# Nanobody mutations against a DUF4186 protein

The target was a DUF4186 domain-containing protein from Candidatus Pacearchaeota.

Target sequence: MDDIFNRLERSKFRSGIHLNEKEKNFVADKGMQKIGEDAYDIFDKKIRIKKDNDGKQTPWHGHSVFVAQHGTATCCRKCIEKWYKIPQNKVLDDNEIKFFLEIILRWIEKEAKN

Starting nanobody, numbered sequentially along the chain: QVQLVETGGGLVQAGGSLRLSCAASGNISIFDYMGWYRQAPGKQRELVAAISDSGNTNYADSVQGRFTISRDNAKNAVYLQMNSLTPEDTAVYFCNAVLEVVDAGGPDEDYWGQGTQVTVSS

Modelled complex:
Amino acid sequence: MDDIFNRLERSKFRSGIHLNEKEKNFVADKGMQKIGEDAYDIFDKKIRIKKDNDGKQTPWHGHSVFVAQHGTATCCRKCIEKWYKIPQNKVLDDNEIKFFLEIILRWIEKEAKN
Amino acid sequence: QVQLVETGGGLVQAGGSLRLSCAASGNISIFDYMGWYRQAPGKQRELVAAISDSGNTNYADSVQGRFTISRDNAKNAVYLQMNSLTPEDTAVYFCNAVLEVVDAGGPDEDYWGQGTQVTVSS
Repeated sequence: MDDIFNRLERSKFRSGIHLNEKEKNFVADKGMQKIGEDAYDIFDKKIRIKKDNDGKQTPWHGHSVFVAQHGTATCCRKCIEKWYKIPQNKVLDDNEIKFFLEIILRWIEKEAKN
Repeated sequence: QVQLVETGGGLVQAGGSLRLSCAASGNISIFDYMGWYRQAPGKQRELVAAISDSGNTNYADSVQGRFTISRDNAKNAVYLQMNSLTPEDTAVYFCNAVLEVVDAGGPDEDYWGQGTQVTVSS
């Protein structure tokens, strides 16, 4: 877990991605339990299986999970393969999704406290 | 060692259009992201638009719907079509390219052009 966050911090591109004030307020209004439920739904529907439109399925803004996906390189299967070494064509299992949810929630908590 | 050169800047009246081009001296298909930033006098450089190697695009709120970024790997070029320009768009525009270095433990490779001036008169 800490190793991936250290690697993300070395990336100017990824470490430059932040929640804006609207997205921080979104987190505060929904609470972390609901954010986690939404994150699971997003990963299950958009990331578990590689989509034909891979690379375009995650908006840059709106839901704070989307921003976190760009900040953690979990926004598409190509990025996941590069950063996490999971083949693009592998159907993600529940343990892999739980791992990504832990990363997403940690990233959001860090950003919301800033 | 990729060099980026911006062209297409200039003076334009409000409501007008400009098309910026960024030519690379090397193969741009290796870059994970390319984009355009701008810097007005006395302000910090800000992201205008970015495009991934898969074609996913991100725009600053202030330009959404007016600007379109595109990437042509065969020509080693990135473009920014700028429509409905306002004086607030006046700035130096910089082309940027990013290669993510995930396994090497060092910082990403980050390339910048020298900038092109865009001036929008009322």

All structures and outcomes here were computed rather than measured, so any effect on binding, however reasonable, remains a prediction.

## The CDR3 edge and CDR2

The first mutant, D110F in the nanobody's CDR3, scored level with the starting design. The aspartate had formed a salt bridge with target K12, whereas the phenylalanine lay against target K12 and F13. Nonpolar contact may have made up for the lost charge pair. The starting design remained the current lead.

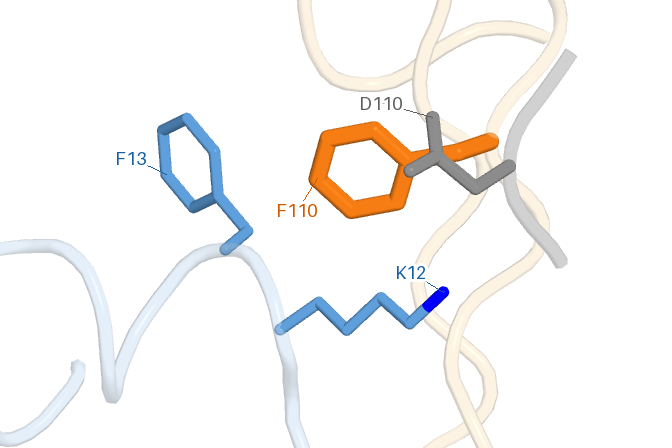
D110F beside target K12 and F13, with the old side chain gray, the new one orange and target residues blue, as in all the close-ups. Here and below, any dashes link polar atoms that lie close in one sampled model; the text follows the consensus of the predictions, so the two can differ.

In CDR2, S54V also scored about the same as the current lead and was not kept. Serine had rested on G55 in a target loop, and valine extended that contact to target K56 without apparent benefit.

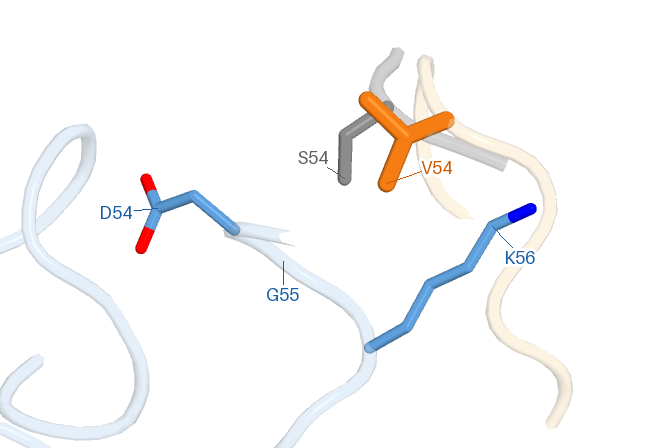
S54V with target D54, G55 and K56.

At the same position, S54G scored below the current lead. Glycine lost the contact with target G55 and only grazed target K56. Since serine and valine both served, this spot probably needed a small side chain to fill space or steady the loop.

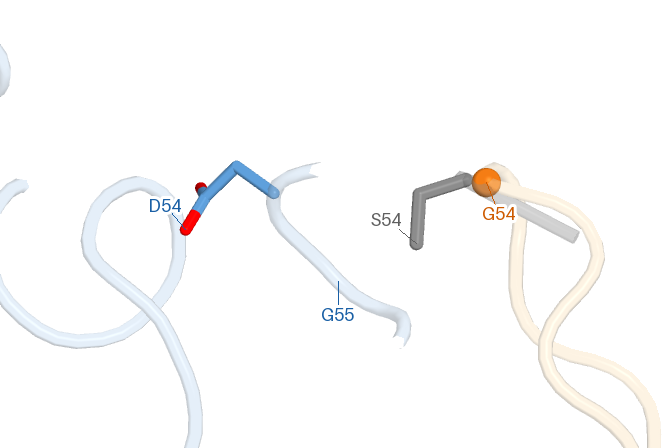
S54G with target D54 and G55.

T57P, further along CDR2, scored above the starting design and became the current lead. Both threonine and proline merely brushed target W60. Binder N58 gained a hydrogen bond to target H61, but that bond had also appeared in the two mutants that made no difference. Proline restricts the backbone, so it may have helped by holding CDR2 in a suitable shape.

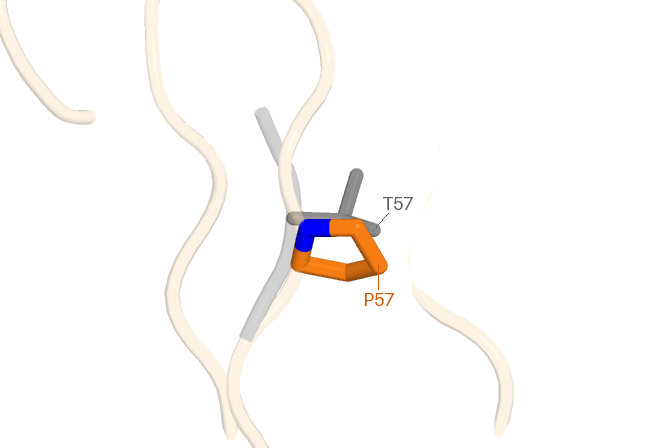
T57P, with no target residue near enough to be drawn.

Next door, N58D fell below this new lead. Aspartate, like asparagine, lay against target W60 and hydrogen-bonded to target H61, so the contacts did not explain the drop. A negative charge may have been harder to shelter beside the tryptophan than a neutral amide.

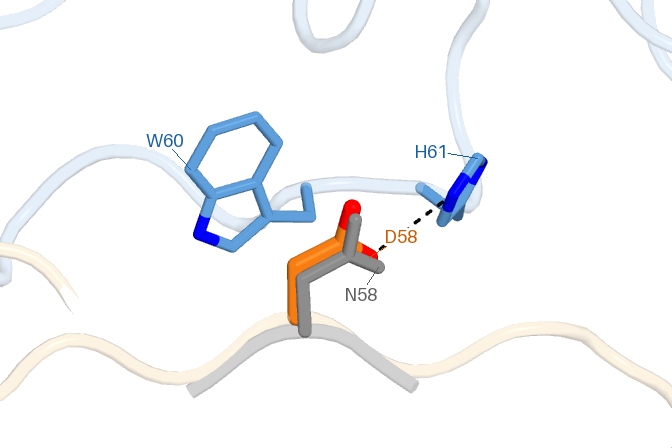
N58D with target W60 and H61.

## Around target F13, R14 and W83

The double mutant S52E with E100A scored far below the current lead, and no reliable complex could be modelled. S52 in CDR2 had made only slight contact with target G55. E100 in CDR3 had formed a salt bridge with target R14, bonded through its backbone to target K82, and both hydrogen-bonded to and rested on target W83. Losing that glutamate was a plausible cause, though the larger, charged residue at 52 could also have contributed.

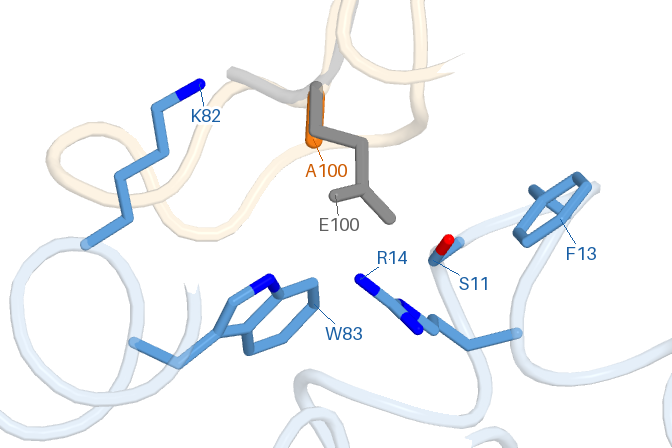
E100A with target S11, F13, R14, K82 and W83.

In CDR1, Y33T likewise landed far below the current lead, with no dependable binding position. The tyrosine had lain against target F13, R14 and W60 and hydrogen-bonded to R14. Threonine has a hydroxyl too, but presumably lacked the reach and broad face to span those large side chains.

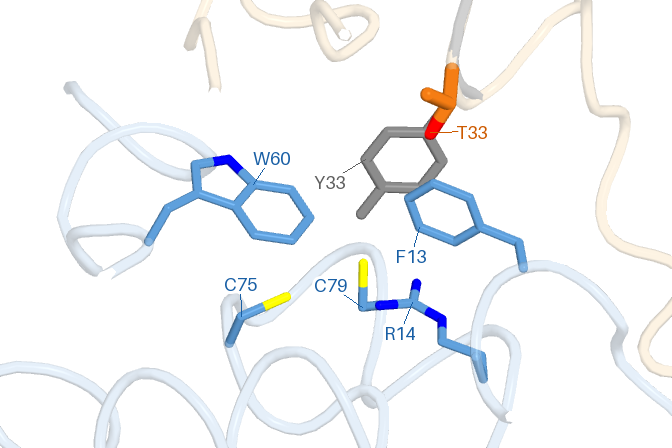
Y33T, laid onto the earlier design's pose, with target F13, R14, W60, C75 and C79.

Combining Y33H with E100V gave another score far below the current lead and another uncertain complex. Histidine offered a smaller, more polar ring, while valine could not pair with a charge. Both of the binder's partners for target R14 changed at once, so neither mutation could be blamed alone.

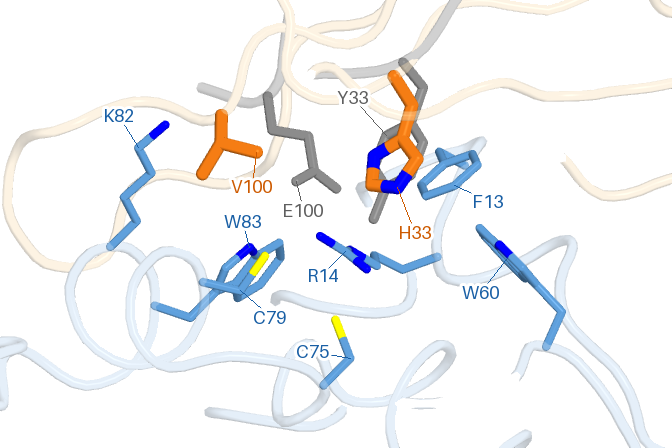
Y33H and E100V with target F13, R14, W60, C75, C79, K82 and W83.

## CDR3 and the target's N-terminal segment

P107V in CDR3 scored above the current lead and replaced it, with T57P carried along. Neither proline nor valine touched the target consistently. Elsewhere, target R7 gained a hydrogen bond from the backbone of binder V101 and a salt bridge with binder D108, while binder Y33 lost contact with target W60. Removing the proline may have let CDR3 settle differently against the target.

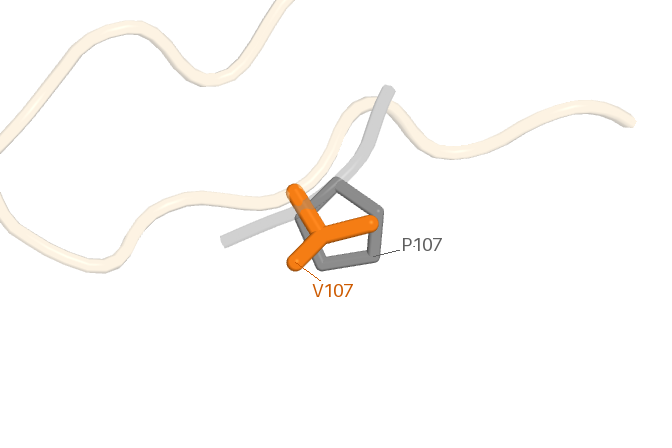
P107V, with no target residue close enough to be shown.

With V101G, the score dropped below the current lead. The backbone bond from position 101 to target R7 disappeared, as did the salt bridge between binder D108 and R7, although binder D110 regained its bridge to target K12. Glycine has the same backbone bonding groups as valine, so its added flexibility was the likelier problem.

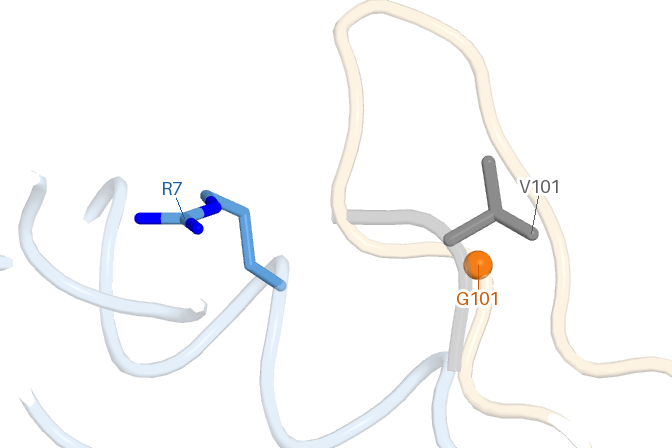
V101G with target R7.

D110Y also came in below the current lead, in which the aspartate only grazed target K12. Tyrosine lay against target K12 and F13 and hydrogen-bonded to the F13 backbone, and binder Y33 recovered its contact with target W60. These added contacts did not account for the decline. As with phenylalanine earlier, a ring at 110 brought more contact without a better prediction.

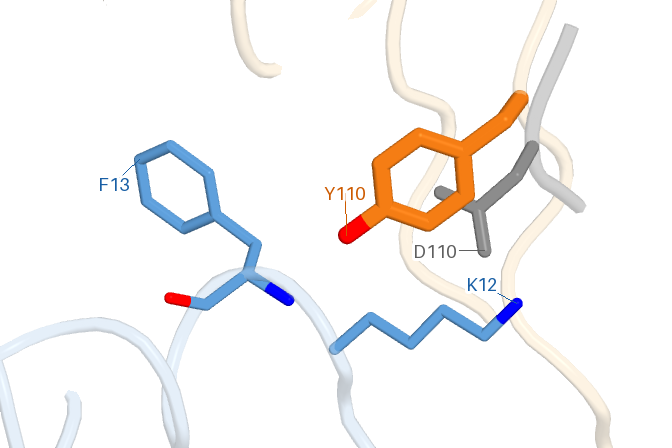
D110Y with target K12 and F13.

## CDR1 and the end of CDR2

Y33S scored far below the current lead and yielded no trustworthy model of the complex. Serine removed the ring that had lain on target F13 and R14, and was probably too short to keep the hydrogen bond to R14. Together with threonine, it suggested that a hydroxyl alone could not stand in for tyrosine.

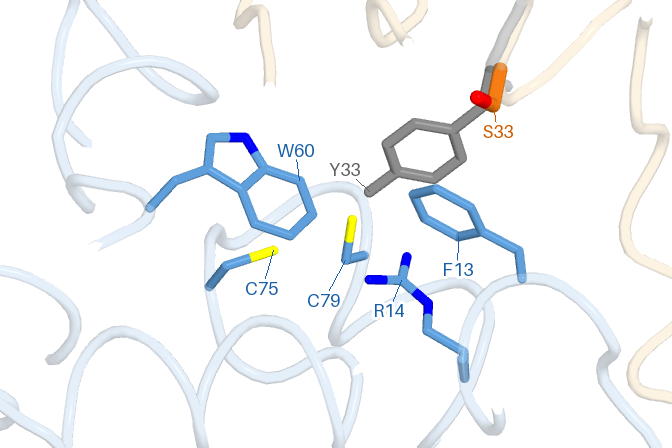
Y33S with target F13, R14, W60, C75 and C79.

I30R in CDR1, together with Y59F in CDR2, rose above the current lead and took its place. Position 30 had no consistent target contact before or after. Y59 had just brushed target H61, and phenylalanine made no lasting contact. The interface therefore offered no clear explanation, and neither mutation was tested alone.

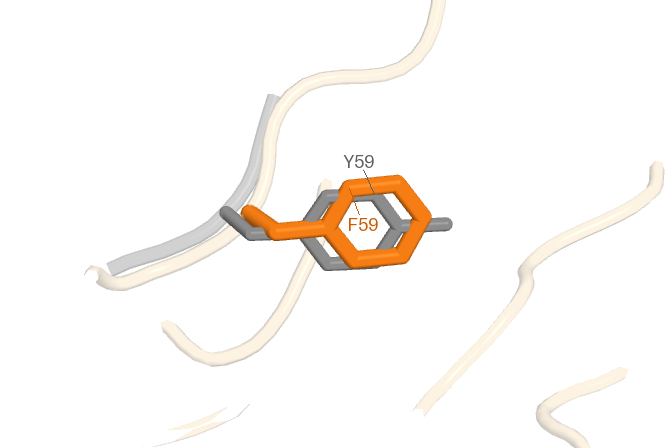
Y59F, with no target residue within drawing range.

## The acidic residues of CDR3

D108T scored far below the current lead. Aspartate had hydrogen-bonded to target S11, whereas threonine only rested against it, and binder D103 lost its salt bridge with target K85. New hydrogen bonds, from binder N58 to target H61 and from the backbones of binder V102 and G105 to target K85 and R10, did not compensate. The negative charge probably helped position CDR3 along this basic stretch of the target.

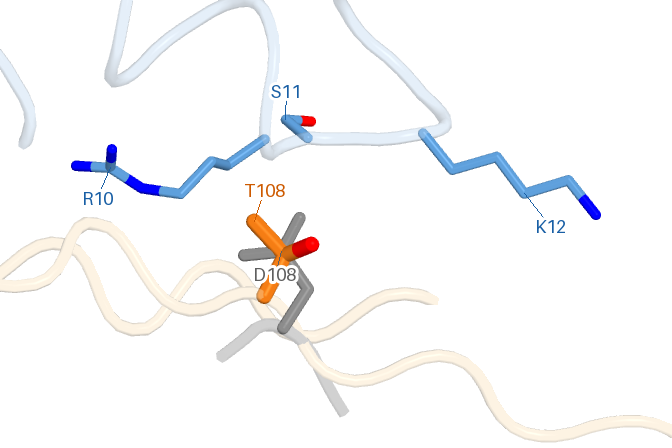
D108T with target R10, S11 and K12.

For E100W, the score was far below the current lead, and the nanobody could not be placed with confidence. Tryptophan could not replace the salt bridge to target R14, and its bulk may have fitted poorly beside target K82 and W83.

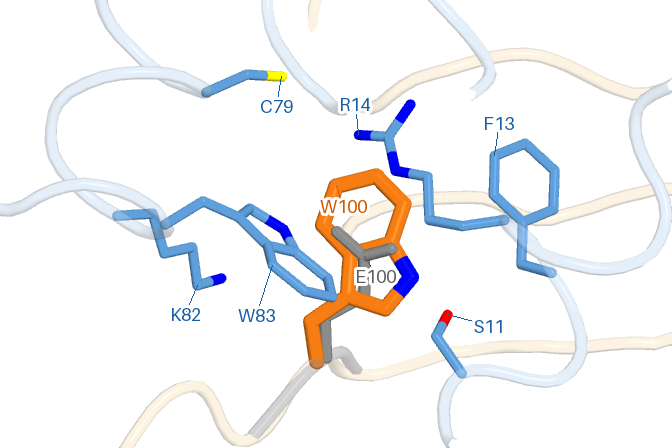
E100W with target S11, F13, R14, C79, K82 and W83.

E100Q, too, scored far below the current lead. Glutamine still hydrogen-bonded to target R14 and W83, but lost the salt bridge, the backbone bond to target K82 and the packing against W83. Binder D103 also parted from target K85, while binder N58 and D108 added contacts with target H61 and S11. Because glutamine is nearly glutamate's shape, the result pointed to charge as the key property, consistent with every other replacement at 100.

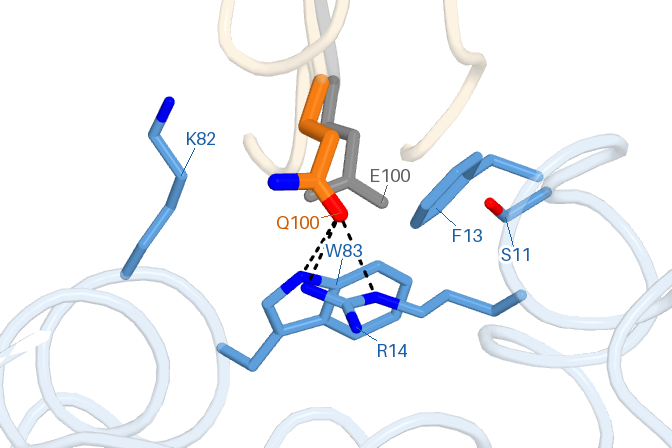
E100Q with target S11, F13, R14, K82 and W83.

## What the target wanted

The best design carried I30R, T57P, Y59F and P107V. It scored far above the start, and its predicted interface was moderately confident.

Final sequence: QVQLVETGGGLVQAGGSLRLSCAASGNISRFDYMGWYRQAPGKQRELVAAISDSGNPNFADSVQGRFTISRDNAKNAVYLQMNSLTPEDTAVYFCNAVLEVVDAGGVDEDYWGQGTQVTVSS

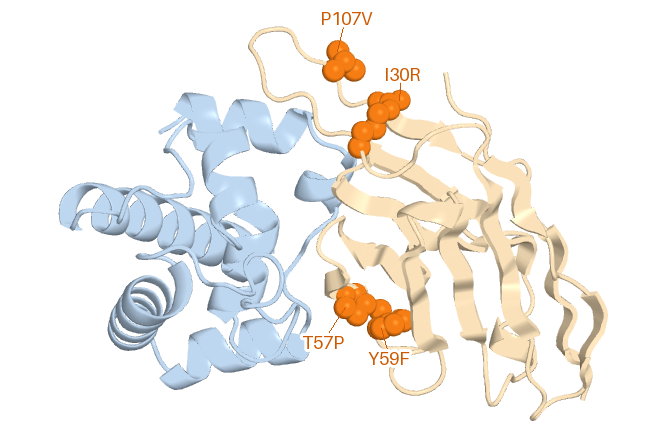
The whole final complex, with the target pale blue, the binder pale orange and the side chains that differ from the start as orange spheres.

The predictions favored an interface built on the binder's tyrosine at 33, spanning target F13, R14 and W60, and its glutamate at 100, engaging target R14, K82 and W83. Aspartate at 108, bonded to target S11, also mattered greatly. Binder D32, D53 and D103 paired with target K82, K78 and K85, and binder V102 lay on target K82 and W83, though these positions were never varied. Against the target's G55 to W60 loop, the binder did best with serine or valine at 54 and neutral asparagine at 58.

The models argued against shrinking the binder's Y33, removing the charge at 100 or 108, adding one at 58, or placing glycine at 54 or 101. Rings at 110 gained nothing. Every retained mutation lay at a position with little or no target contact, and the R7 contacts seen after P107V were absent from the final model. The predictions thus favored keeping the aromatic and acidic contacts intact while adjusting the loops around them.